# Redesigning a nanobody against an N-acetyltransferase

The target is an N-acetyltransferase from Lactobacillaceae: MTLKAQLAAYTTITTERLTLRPVTLADAADIYAYLRDEETVKFISVPPAKSIEDVIENSIKSYFMLNPLGKWGIEYAGKLVGTIDLRLDDNNRSAEIGYVLNQAYWGQGIMPEAANAIVQLGFEKLNLVRIHAEHDVLNPKSGRVMIKIGMQREGIALKSLIVKGIVSDTVQYAITDEMYANYKLM

The starting nanobody, numbered sequentially along its chain: EVQLVESGGGLVQPGGSLTLSCAASGSNFSDYRMAWYRQAPGKKRELVAGILGSGVAAYMDSVKGRFTISRDNAKNSVYLQMNSLRAEDTAVYYCAARKVLDSRLGRAYQYWGQGTLVTVSS

All structures and binding outcomes here are computed, not measured.

Step 1. Nanobody Ser103, which rests on target Thr15, changes to Pro. Is that better, worse or a tie against the template, the best design so far? Result: a predicted tie, so Ser stays. Proline also reaches target Thr14, to no apparent benefit.

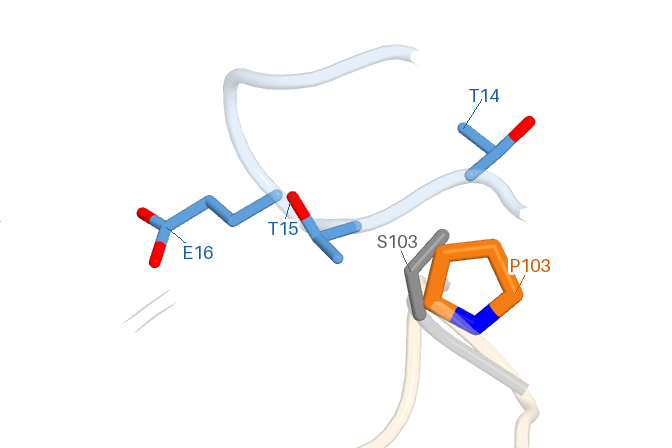
Ser103 to Pro by target Thr14, Thr15 and Glu16, with the old side chain gray, the new orange and the target blue. Only one of the repeated predictions is pictured each time, with dashes for its possible hydrogen bonds; the text follows the consensus of the predictions, so the two can differ.

Step 2. Nanobody Tyr109, which grazes target Leu185, changes to Phe. Is this at least as good as the template? Result: yes, a predicted match, and Tyr stays. The contact remains marginal, suggesting that the hydroxyl matters little here.

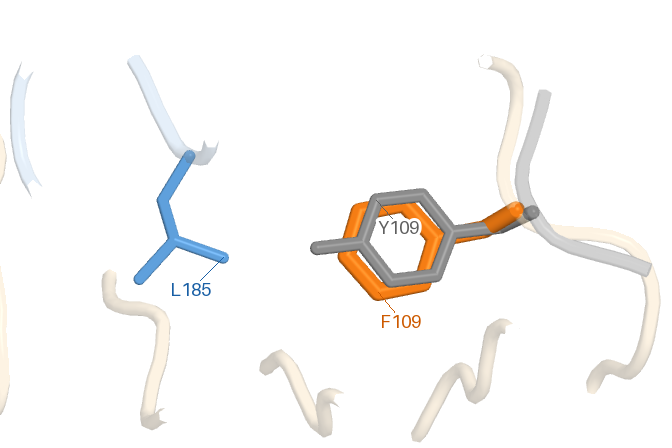
Tyr109 to Phe beside target Leu185.

Step 3. The nanobody's CDR3 loop takes Leu105 to Ser and Arg107 to Asp. Leu105 has no lasting contact, while Arg107 sits near target Lys184. How is affinity expected to change? Result: it increases, and both changes enter the template. Asp107 forms a salt bridge with Lys184, and Ser105 stays free. Relieving repulsion between positive charges is the likely reason, though Ser105 may contribute.

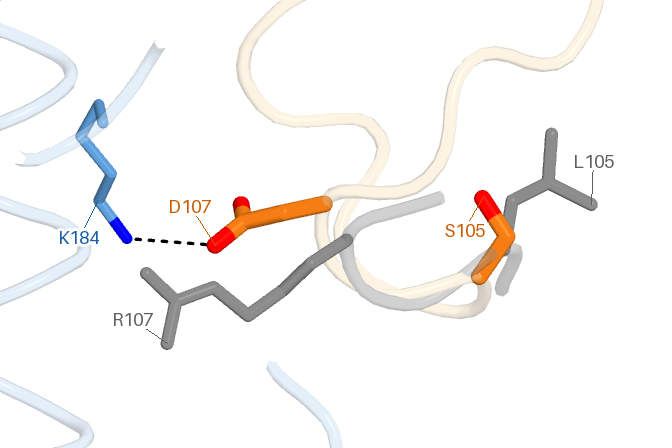
Arg107 to Asp and Leu105 to Ser, with target Lys184.

Step 4. Nanobody Tyr59, brushing target Met186, changes to Phe, and Asp107, paired with target Lys184, to Ser. Better, worse or a tie? Result: a computed tie, and the template stands. Phe59 remains peripheral and Ser107 loses the salt bridge. Step 3 may therefore owe more to removing arginine than to forming that bridge.

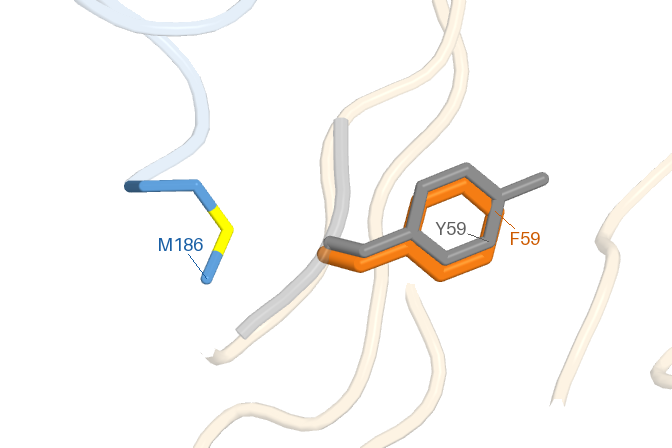
Tyr59 to Phe beside target Met186.

Step 5. Nanobody Val100, lying against target Gln120, Glu124 and Lys125, changes to Thr. Does it keep up with the template? Result: yes, it is predicted to be level, so Val stays. Threonine keeps the Glu124 contact and hydrogen-bonds to Lys125, perhaps offsetting the lost packing.

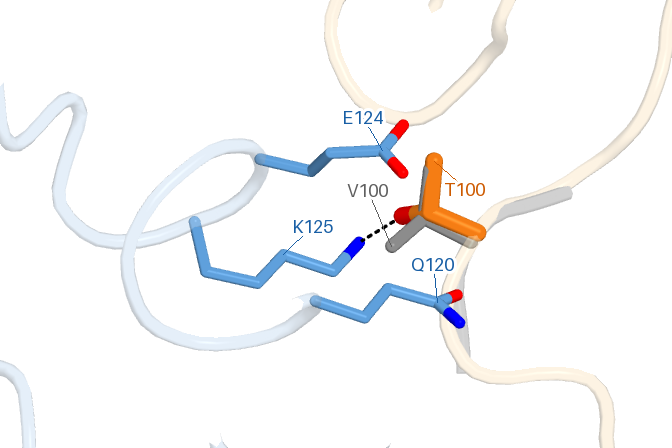
Val100 to Thr among target Gln120, Glu124 and Lys125.

Step 6. Nanobody Ala58, nestled among target Ala181, Asn182, Leu185 and Met186, changes to Phe, and Asp107, bridged to target Lys184, to Lys. What happens to predicted affinity? Result: it decreases, and neither change is kept. Phe58 loses Met186 and Lys107 finds no stable partner. An oversized ring, a positive charge restored near Lys184, or both could be responsible.

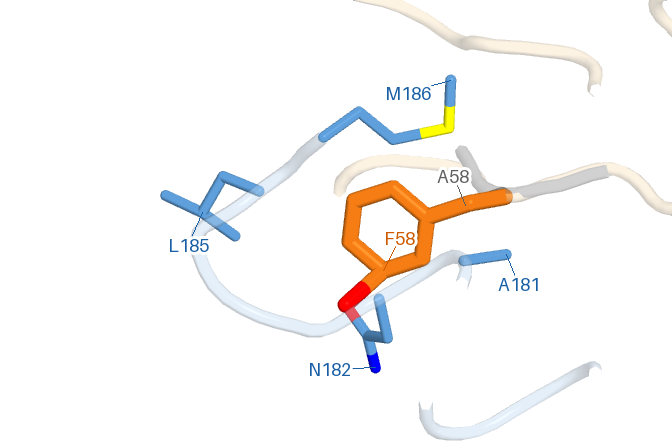
Ala58 to Phe among target Ala181, Asn182, Leu185 and Met186.

Step 7. Nanobody Ser30 changes to Ile and Arg104 to Lys, at positions with no regular target contact. Is the variant better, worse or tied? Result: tied in the prediction, leaving the template unchanged. Neither new side chain engages the target, which probably explains why.

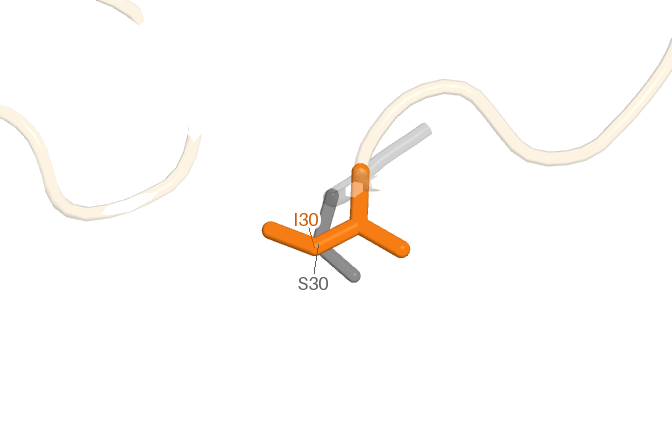
Ser30 to Ile, with no target residue close enough to draw.

Step 8. Nanobody Ala58, facing the target patch around Leu185, changes to Phe. So does Leu101, which touches target Tyr10, Gln120, Leu121 and Lys125. Does the pair reach the template's standard? Result: no, it is predicted to fall far short and is dropped. Phe58 loses target Ala181. Phe101 keeps a backbone hydrogen bond to Gln120 but trades Tyr10 for target Ile13. Either site may be too tight for a rigid ring.

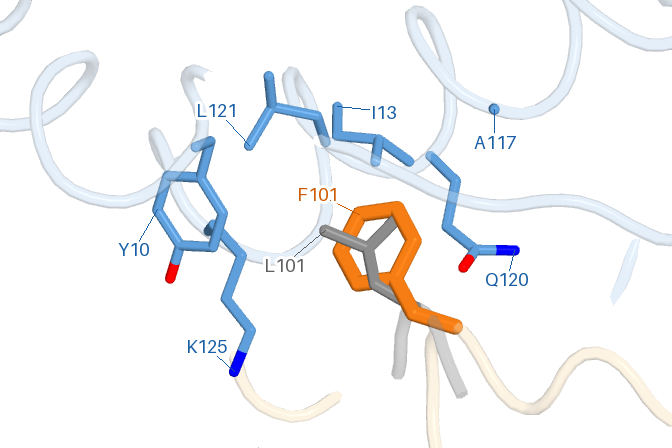
Leu101 to Phe near target Tyr10, Ile13, Gln120 and Leu121.

Step 9. Nanobody Ser54, skimming target Asn127, changes to Lys, and Ser103, on target Thr15, to Tyr. What affinity change is expected? Result: none to speak of, so both serines stay. Lys54 gains a salt bridge to target Asp177 and a hydrogen bond to the target's Leu128 backbone, while Tyr103 spreads onto target Ile13, Ala117 and Gln120. However, Lys54 nears positive target Arg93, and nanobody Leu52 and Val100 lose some packing. The gains and costs may cancel.

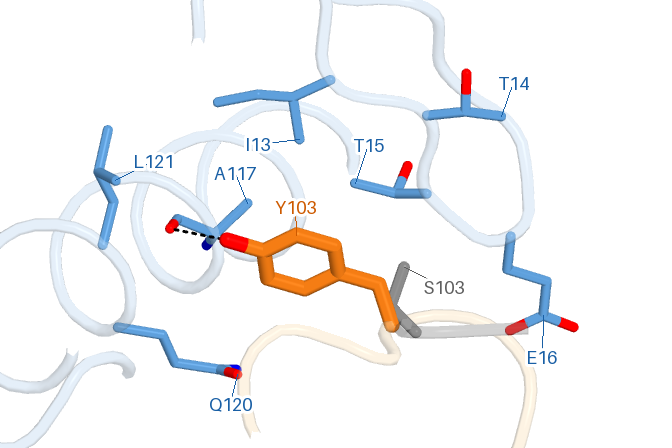
Ser103 to Tyr near target Ile13, Thr15, Ala117 and Gln120.

Step 10. Nanobody Asp31 and Arg33, in CDR1, both change to Glu. Asp31 forms a salt bridge with target Lys125. Arg33 forms one with target Glu124, hydrogen-bonds to Tyr180 and touches Leu185, though it lies near Lys184. Better, worse or a tie? Result: predicted to be far worse, and discarded. No reliable bound arrangement emerges. Placing a negative charge opposite Glu124 is a plausible cause, but the two changes cannot be separated.

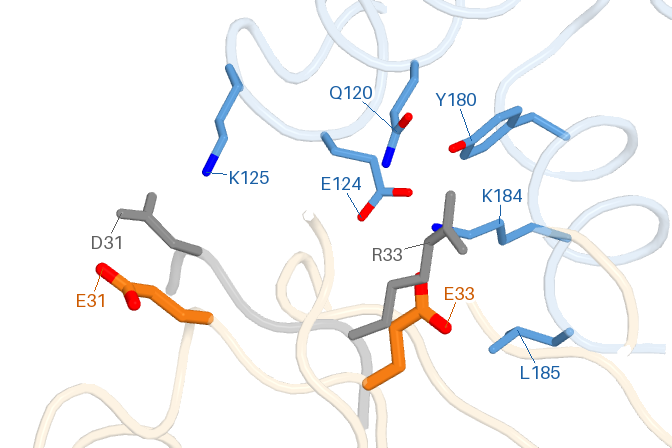
Arg33 to Glu and Asp31 to Glu near target Glu124, Lys125 and Tyr180.

Step 11. Nanobody Arg33, the partner of target Glu124, changes to Leu, and Val56, against target Asp177 and Glu178, to Asn. Is this at least the template's equal? Result: no, predicted binding is far weaker, and the template holds. Again the nanobody cannot be placed with confidence. Both variants lacking Arg33 fare badly, suggesting that its polar contacts anchor the interface, although each carries a second change.

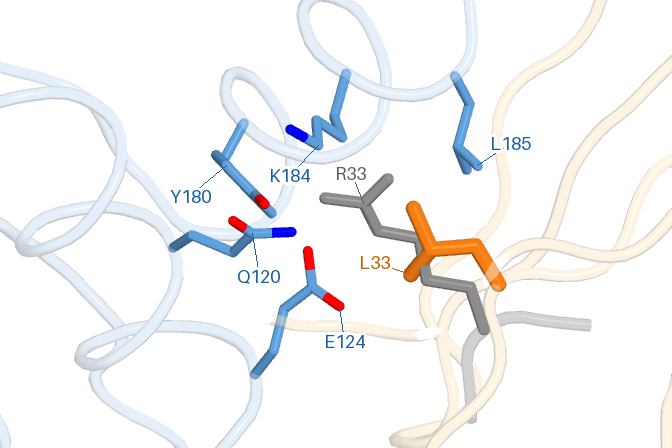
Arg33 to Leu near target Glu124, Tyr180 and Leu185.

Step 12. Nanobody Ala58, touching target Ala181, Asn182, Leu185 and Met186, changes to Val, and Ser103, on target Thr15, to Pro. Which way does computed affinity move? Result: up, and both changes are adopted. Val58 keeps alanine's partners, Pro103 adds target Thr14 and a backbone-to-backbone hydrogen bond with Glu16, and nanobody Asp107 settles against target Lys184. Proline alone ties in step 1, hinting that valine's fuller fit helps. Still, the template differs and the Glu16 bond is new, so both may matter.

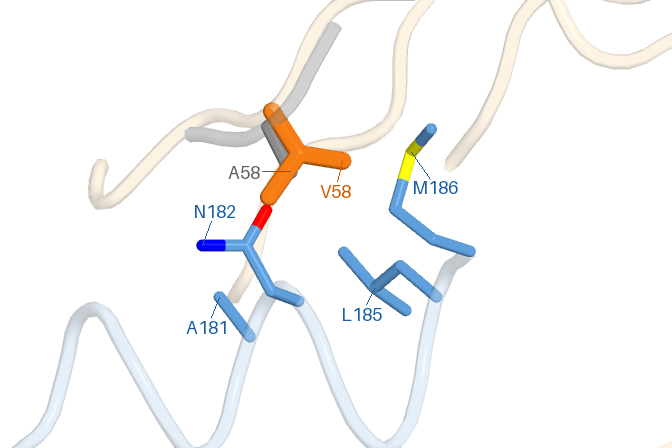
Ala58 to Val among target Ala181, Asn182, Leu185 and Met186.

Step 13. Nanobody Tyr109, still only grazing target Leu185, changes to Phe. Better, worse or a tie on this template? Result: predicted to be better, so Phe109 is kept. The more hydrophobic ring now rests on Leu185, while nanobody Arg33 and Leu52 lose contact with that residue. The same change ties in step 2, so the intervening changes may have shifted the fit.

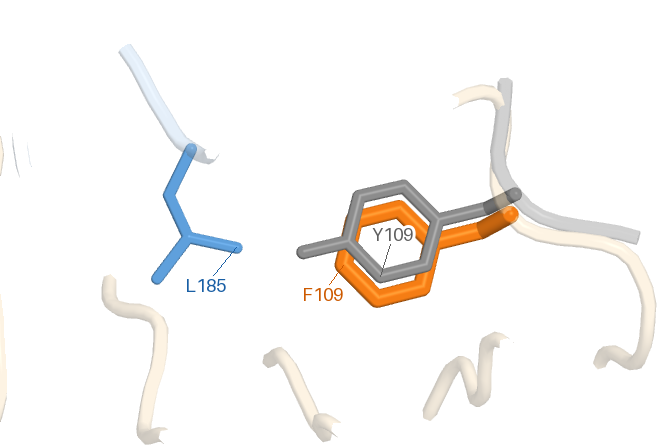
Tyr109 to Phe next to target Leu185.

Step 14. Nanobody Leu52, against target Glu124, Tyr180 and Ala181, changes to Arg, and Leu101, tucked beside target Tyr10 and Leu121, to Phe. Does this clear the template's bar? Result: no, it is predicted to miss by a wide margin, and both leucines stay. No dependable complex emerges to show why. Burying a charge at 52 or crowding at 101 might explain it.

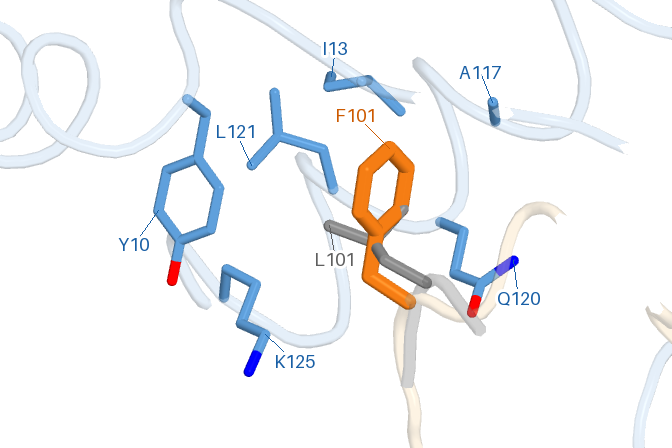
Leu101 to Phe, laid onto the earlier design's pose, near target Tyr10, Gln120 and Leu121.

Step 15. Nanobody Gly50, just reaching target Leu185, changes to His, and Pro103, along target Thr14 to Glu16, to Ala. What is the expected effect on affinity? Result: a large decrease, so neither is adopted. His50 meets Leu185 and hydrogen-bonds to the target's Ala181 backbone, but nanobody Val58, Asp107 and Phe109 lose packing, and Ala103 lacks the Glu16 bond. Histidine may displace its neighbours, and losing proline may loosen the loop.

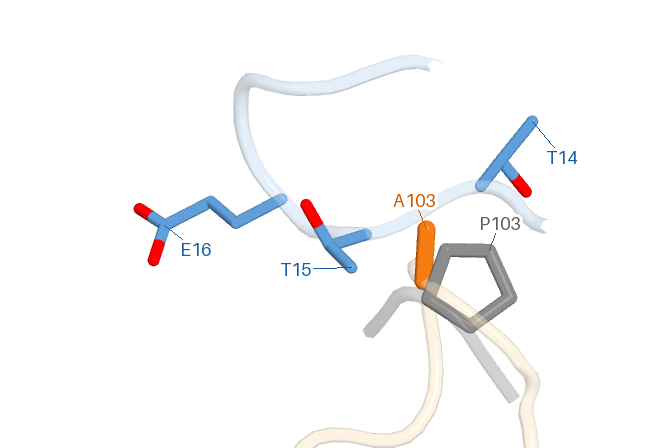
Pro103 to Ala by target Thr14, Thr15 and Glu16.

Step 16. In the nanobody's CDR2, Leu52 changes to Phe and Val58 to Arg; both old residues rest on the target helix around Ala181. Better, worse or a tie? Result: far worse by prediction, and the template remains. Phe52 adds target Leu185, while Arg58 hydrogen-bonds to target Asn182 but leaves Ala181 and Met186. Nanobody Val56 also loses target Asp177 and Glu178, suggesting that the added bulk lifts the loop.

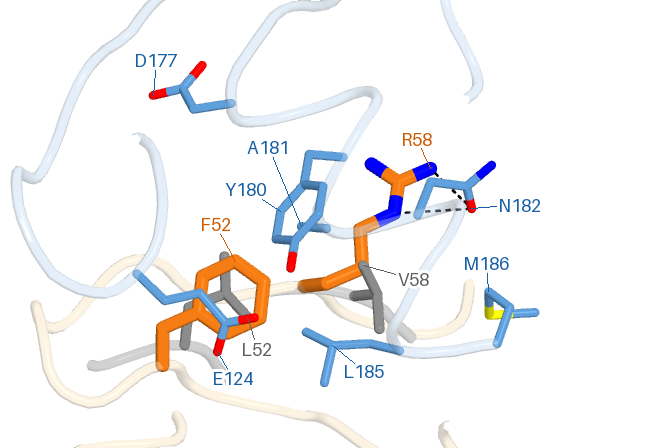
Leu52 to Phe and Val58 to Arg near target Tyr180, Ala181, Asn182 and Leu185.

Step 17. Nanobody Val58, seated on target Ala181, Asn182, Leu185 and Met186, changes to Phe, and Ser105, brushing target Glu16, to Leu. Does the variant hold its own? Result: no, modelled binding is far weaker, and it is set aside. Phe58 loses Ala181 and Leu105 makes no lasting contact, although nanobody Met60 gains Met186. Every Phe58 variant loses ground, which points to excess bulk, though that change never appears alone.

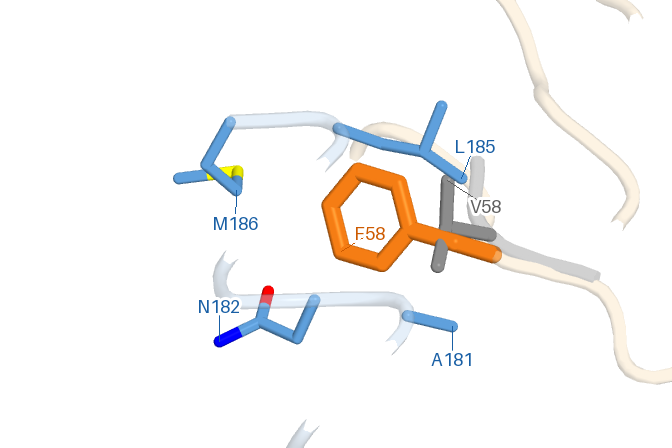
Val58 to Phe among target Ala181, Asn182, Leu185 and Met186.

The best design comes from step 13 and is predicted to bind far better than the start, with a confidently modelled interface. It carries Ala58 to Val, Ser103 to Pro, Leu105 to Ser, Arg107 to Asp and Tyr109 to Phe.

Its sequence: EVQLVESGGGLVQPGGSLTLSCAASGSNFSDYRMAWYRQAPGKKRELVAGILGSGVAVYMDSVKGRFTISRDNAKNSVYLQMNSLRAEDTAVYYCAARKVLDPRSGDAFQYWGQGTLVTVSS

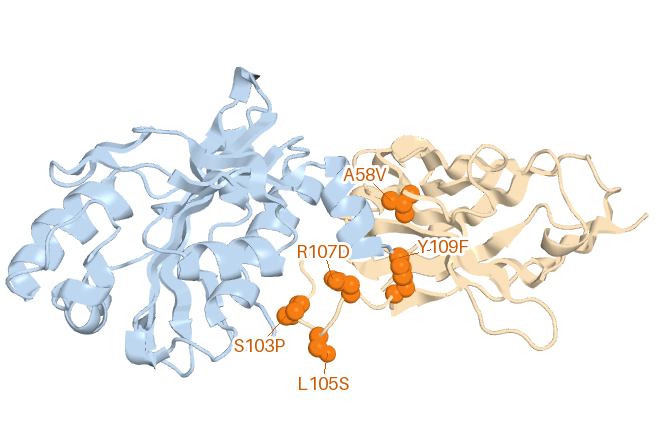
The final complex, with the target pale blue, the nanobody pale orange and the changed side chains as orange spheres.

Against this target, the predictions favor complementary charges and modestly sized hydrophobic side chains. Nanobody Asp31 and Arg33 pair with target Lys125 and Glu124. Nanobody Leu47, Leu52, Val56 and Val58 cover the target from Asp177 to Met186, while Val100 and Leu101 grip its helix around Gln120. At the edges, the predictions favor Pro103 along target Thr14 to Glu16, Asp or Ser at 107 near target Lys184 and, with the other changes present, Phe109 on target Leu185.

They argue against replacing nanobody Arg33, putting positive charge at 107, or adding large side chains at 50, 52, 58 and 101, though each warning rests on paired changes. Extra contacts seem to offer little when they unseat much of the existing packing.